# Mutating a nanobody against an anti-sigma factor antagonist

The target was an anti-sigma factor antagonist from Streptosporangiaceae.

Target sequence: MDEFTVDLDRHGDIVVIRLHGELDLRTAPTLRDCLAVALSQLDAPIVVVDASRLTFCDSSGVSVLLSGYGLAKAAGGHLALSCVGGRLTRVLEVTGLISHFQIFPTTHEALAELR

Starting nanobody, numbered sequentially along the chain: EVQLLESGGGLVQPGGSLRLSCAASGRTSGDYSMAWFRQAPGKERELVSEIDVLGNINYADSVKGRFTISRDNSKNTLYLQMNSLKPEDTAVYYCNAGGFTGDRWRSYWGQGTLVTVSS

A model of the two together, with the target as the first chain:
Amino acid sequence: MDEFTVDLDRHGDIVVIRLHGELDLRTAPTLRDCLAVALSQLDAPIVVVDASRLTFCDSSGVSVLLSGYGLAKAAGGHLALSCVGGRLTRVLEVTGLISHFQIFPTTHEALAELR
Amino acid sequence: EVQLLESGGGLVQPGGSLRLSCAASGRTSGDYSMAWFRQAPGKERELVSEIDVLGNINYADSVKGRFTISRDNSKNTLYLQMNSLKPEDTAVYYCNAGGFTGDRWRSYWGQGTLVTVSS
């Protein structure tokens, strides 16, 4: 059974990608594929990855987020994070990537700013 | 919904070959990935090979050079050509597909096909 799930939700021209469960070496390919599909369907895509239900994340997970950021920028868009909990914050700090991402306390704030 | 049906498993001697097939039916919302996994007795299920949503192909190190994954979109069928088989390849092989069904990414699994490599 798949412990990790991803939901896609559109708010105007912004796509919210909601993560549930653990993002690690086992589940990172799922998120990679989700982001690839979501980003390919939009011109100049703006994506918010909502981490409110993310219970675990390691460097494999951060690597996928960074790759998704690169894909969004290459397509003329953007990728931001919202609801970043302590575990993801810690991994971003250790990897030196905390300032790489635009991070919002809530998805509502992300949607308001990026519209 | 996606339904997956594997075939092609069986008993083979070391050094032999088998070709696994996975017929897929049903629909997804957009592009999807397909993969082969295997589970040996007493071990966790492991990825053998995949074709991701962008069409990139990946192999586990233990099968590189011996196994070839391919996909026939006209028949909606995934294949795994397994050459130079070893006893360590003995496992139940599962077909897997991943894609959006509506707004949720879902993973679909076949029932599995047994491959036994023994003298």

All structures and binding effects described here were computed, and none was measured.

## Step 1: S33->A

With S33->A in CDR1, the nanobody was predicted to bind more tightly. Serine and alanine both only grazed target D33, while binder W105 gained packing on target V6 and lost it on V37. These contacts did not clearly explain the improvement. The variant became the template, the best design so far and the base for further mutations.

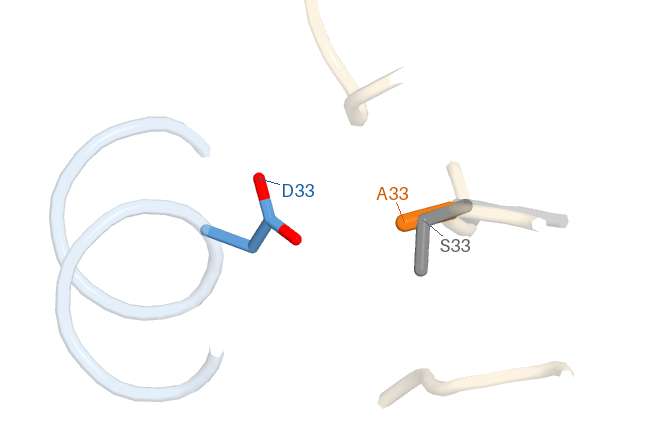
Binder S33->A beside target D33, with the old side chain in gray, the new one in orange and the target residue in blue. In every panel, a dashed line is a polar contact in that particular model; the text goes by what most predictions agree on, which may be fewer bonds.

## Step 2: F100->W

Predicted binding was greatly reduced by F100->W in CDR3. The phenylalanine had rested on a hydrophobic patch formed by target L8, C34 and V37, whereas the mutant could not be placed reliably on the target. The larger indole ring may not have fitted there, and the template kept F100.

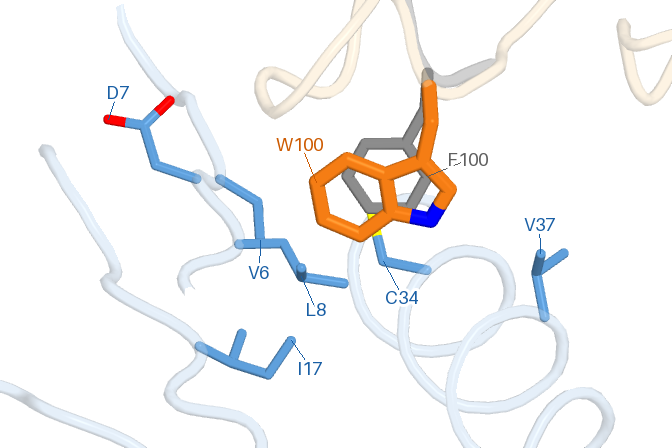
Binder F100->W with target V6, D7, L8, I17, C34 and V37.

## Step 3: F100->V and D103->L

The CDR3 pair F100->V and D103->L was predicted to bind far more weakly and was discarded. In the template, binder D103 lay against target L8 and shared a backbone hydrogen bond with it. The mutant had no dependable binding mode. Valine may have been too short to cover the patch under F100, but the effects of the two mutations could not be separated.

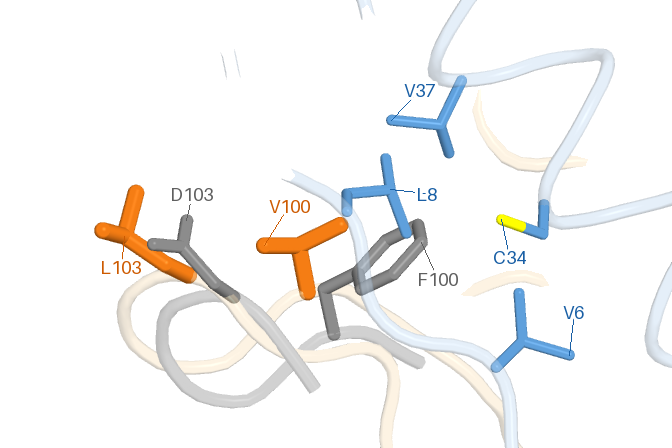
Binder F100->V and D103->L with target V6, L8, C34 and V37.

## Step 4: A33->F

A33->F sharply reduced predicted binding. The alanine had sat just within reach of target D33, on a helix, and no convincing complex formed with phenylalanine in its place. An aromatic ring probably needed more room than the helix allowed, so alanine stayed.

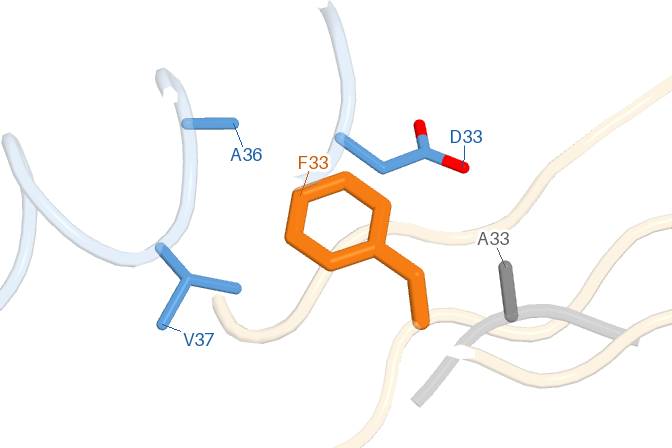
Binder A33->F with target D33, A36 and V37.

## Step 5: D52->A

Predicted binding improved with D52->A in CDR2. The aspartate had held a negative charge close to target D33, while alanine only brushed target R32 and D33, so relief of repulsion was a likely cause. Binder V53 gained packing on target A36, as did binder L54 on target L71. Packing was lost between binder R104 and target D7, and between binder W105 and target V6. A52 entered the template.

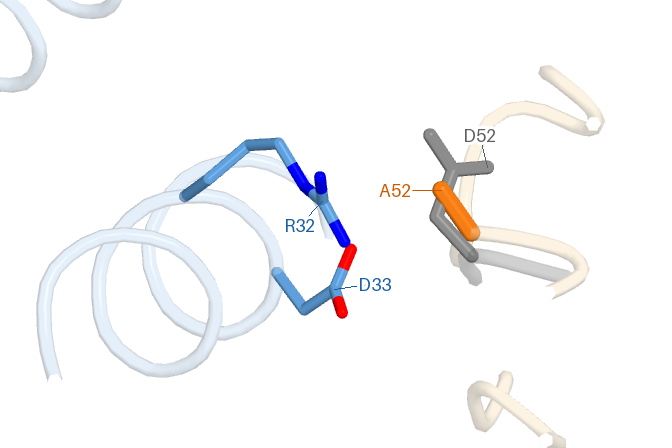
Binder D52->A with target R32 and D33.

## Step 6: E50->Q and A52->D

Together, E50->Q and A52->D in CDR2 greatly reduced predicted binding. Binder E50 had formed a salt bridge with target R32, despite lying near the like charge of target D33. The mutations removed the charge needed for that bridge and restored the aspartate at 52, leaving no reliable complex. Earlier templates had docked with D52 present, which suggested that losing E50 contributed. Neither mutation was kept.

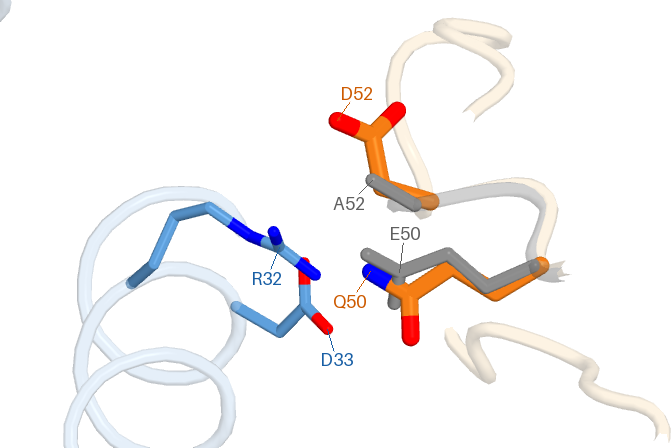
Binder E50->Q and A52->D with target R32 and D33, the variant superimposed on the earlier design's pose.

## Step 7: D103->T

The D103->T variant was predicted to bind much more weakly, and the template stood. Aspartate had packed against target L8 and paired with its backbone, while the mutant's position on the target was uncertain. Threonine can make the same backbone hydrogen bond, so the old contacts did not explain the drop.

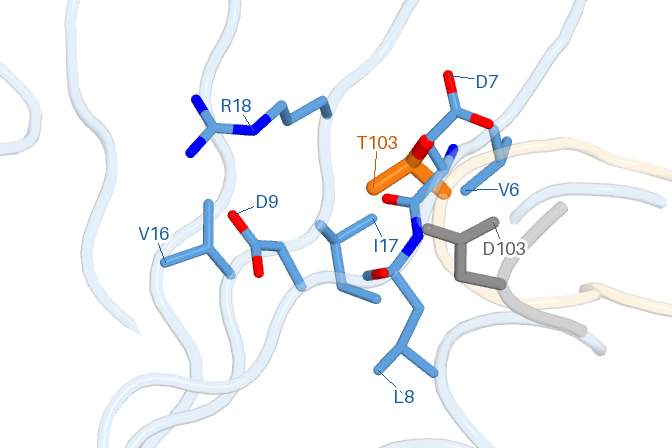
Binder D103->T, overlaid on the earlier design's pose, with target V6, D7, L8, D9, V16, I17 and R18.

## Step 8: S107->K

S107->K in CDR3 improved predicted binding. Serine had made no lasting contact with the target, whereas lysine formed a hydrogen bond to target T30. The longer side chain apparently reached a polar group on the helix that serine could not. K107 was carried forward.

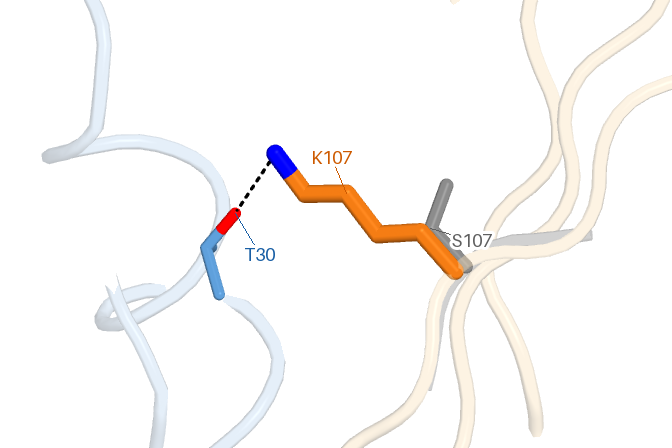
Binder S107->K with target T30.

## Step 9: D103->E

Predicted binding was essentially unchanged by D103->E. Glutamate preserved the backbone hydrogen bond with target L8, but no longer packed on that residue and brought its negative charge near target D9. Binder W105 regained contact with target V6, and binder L54 lost target L71. These shifts may have balanced out, and the template kept D103.

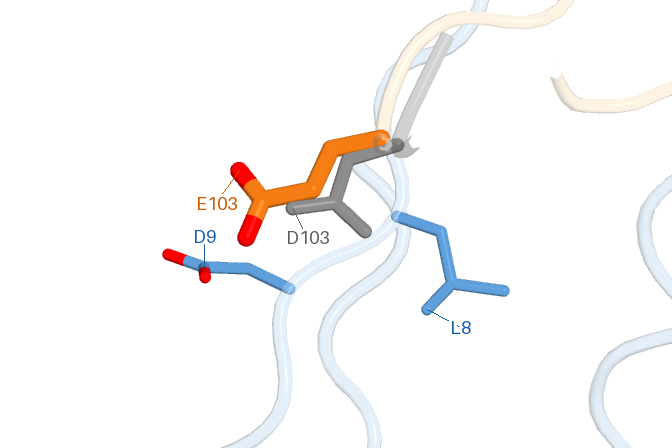
Binder D103->E with target L8 and D9.

## Step 10: D103->T

Repeated on the template that now carried K107, D103->T left predicted binding about the same. Threonine held the backbone hydrogen bond with target L8 without the aspartate's packing. Binder F100 picked up target V6, while binder L54 lost target L71.

The contrast with step 7 suggested that the added anchor from K107 made position 103 more tolerant, although variability in the prediction could also have contributed. The mutation was not adopted.

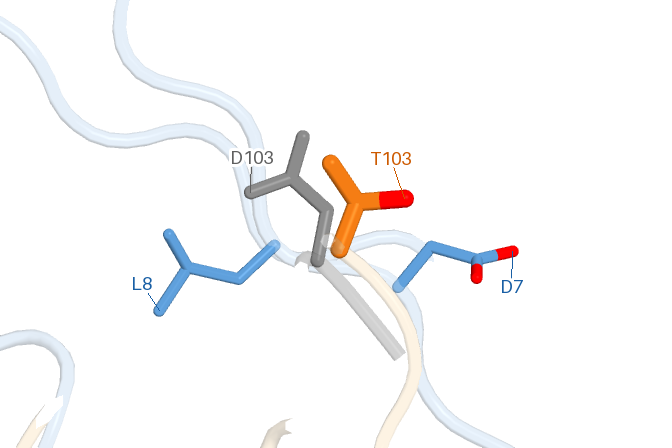
Binder D103->T with target D7 and L8.

## Step 11: D31->K

The charge reversal D31->K in CDR1 made no appreciable difference to predicted binding. Both side chains only skimmed target V37, so the position was probably too peripheral for its charge to matter. D31 remained in the template.

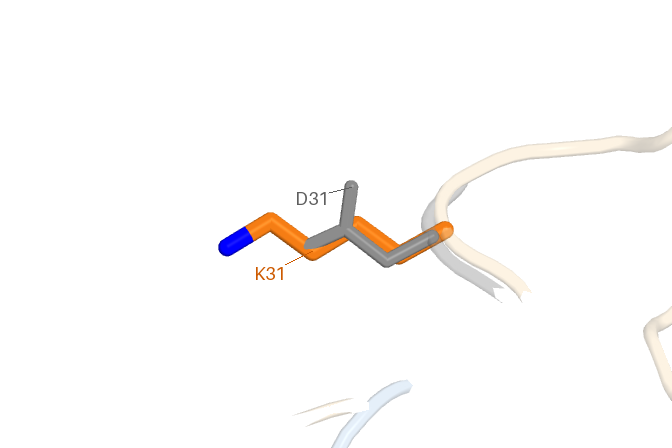
Binder D31->K, with no target residue near enough to be drawn.

## Step 12: A33->N

With A33->N, the nanobody was predicted to bind far more weakly. Asparagine pressed against target D33, which alanine had only grazed. Binder V53 lost its backbone hydrogen bond and packing with that residue, and binder L54 lost target A36.

New packing of binder V53, F100 and R104 on target S40, A38 and D7, respectively, did not compensate. The larger side chain seemed to have displaced CDR2 along the helix, and A33 was retained.

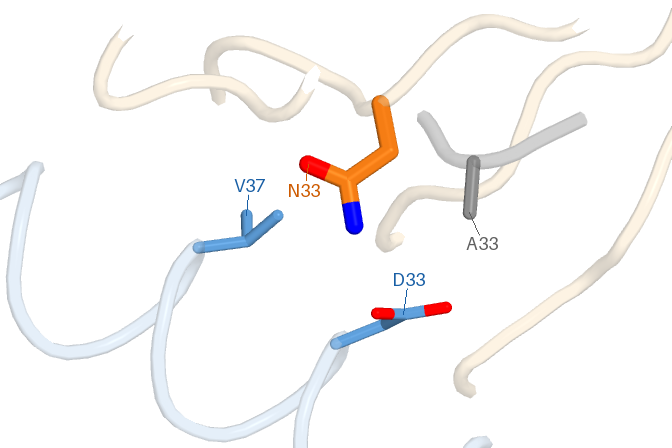
Binder A33->N with target D33 and V37.

## Step 13: W105->F

A large reduction in predicted binding followed W105->F in CDR3. Tryptophan had linked two parts of the target, bonding through its backbone to V6 on the strand and packing against T30, D33 and C34 on the helix. Phenylalanine gave no trustworthy complex, perhaps because its smaller ring could not cover the same surface. The template kept W105.

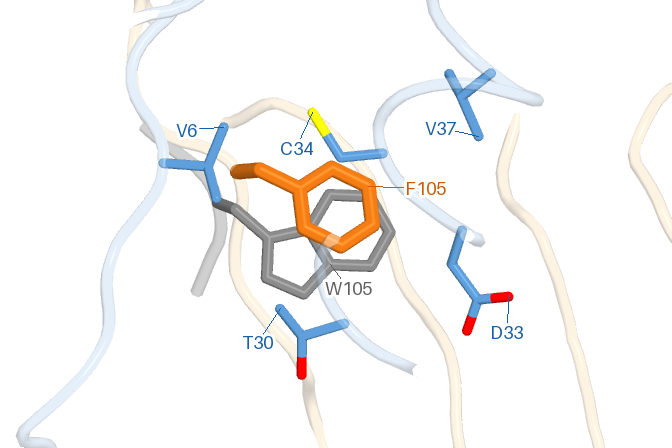
Binder W105->F with target V6, T30, D33, C34 and V37.

## Step 14: F100->I

The F100->I mutant was predicted to bind much more weakly and was set aside. Phenylalanine had covered target L8, C34 and V37, but with isoleucine the nanobody found no well-defined placement. Taken with the tryptophan and valine variants, this suggested that the patch required the size and flat shape of a phenyl ring as well as its hydrophobicity.

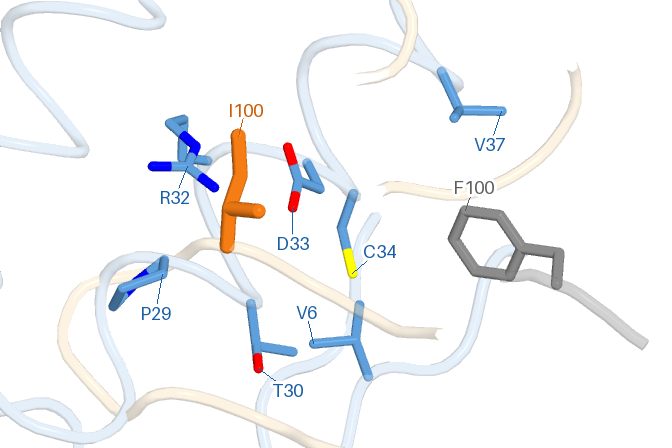
Binder F100->I, placed on the earlier design's pose, with target V6, P29, T30, R32, D33, C34 and V37.

## Step 15: G99->M and D103->R

Combining G99->M and D103->R in CDR3 improved predicted binding. Arginine kept the backbone hydrogen bond with target L8 and added a salt bridge to target D9, where glutamate had met a like charge. Neither glycine nor methionine at binder position 99 touched the target consistently. Binder F100 gained packing on target V6, and binder L54 lost target L71.

The salt bridge was a plausible explanation, but neither mutation was tested alone, and replacing a flexible glycine could also have changed the loop. Both joined the template.

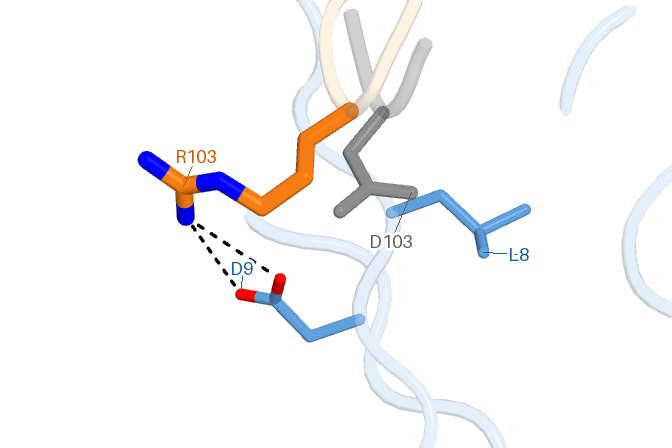
Binder D103->R with target L8 and D9.

## Step 16: A33->L

Predicted binding was strongly reduced by A33->L. Alanine packed against target D33 in this template, and leucine did too. However, binder V53 lost its backbone hydrogen bond to target D33 and its packing on target D33 and A36. New contacts of binder R104 with target T5 and binder W105 with target V37 did not offset this. As with asparagine, added bulk appeared to pry CDR2 from the helix, and the mutation was dropped.

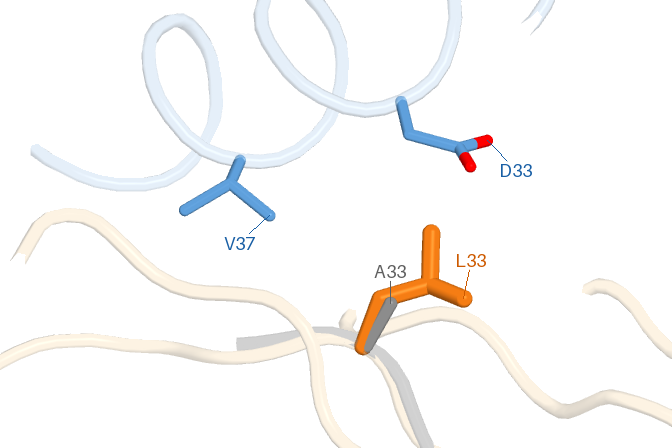
Binder A33->L with target D33 and V37, the old binder superimposed on the new pose.

## The final design and what the predictions favored

The best design came from step 15 and carried S33->A, D52->A, G99->M, D103->R and S107->K. It was predicted to bind far more tightly than the starting nanobody, with a confidently modelled interface.

Final sequence: EVQLLESGGGLVQPGGSLRLSCAASGRTSGDYAMAWFRQAPGKERELVSEIAVLGNINYADSVKGRFTISRDNSKNTLYLQMNSLKPEDTAVYYCNAGMFTGRRWRKYWGQGTLVTVSS

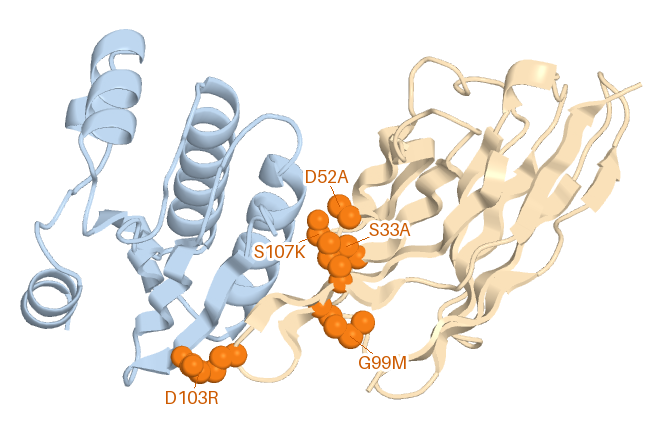
The whole final complex, with the target in pale blue, the binder in pale orange and the side chains that differ from the start as orange spheres.

The predictions favored an aromatic core in CDR3, with binder F100 on target V6, L8, C34 and V37, and binder W105 against target T30, D33 and C34. Along the target's acidic strand, they favored backbone pairing from binder positions 103 and 105, with binder R103 and R104 forming salt bridges to target D9 and D7. Lysine was preferred to serine at binder position 107, although its hydrogen bond to target T30 was not among the final contacts.

At the helix, the favored design had small, neutral alanines at binder positions 33 and 52, kept the salt bridge from binder E50 to target R32, and laid the hydrophobic binder residues V53 and L54 around target A36. The predictions argued against bulk at binder position 33, an acid at 52 and, less directly, removing the charge at 50. They also disfavored every tested replacement of F100 or W105, even with another aromatic residue.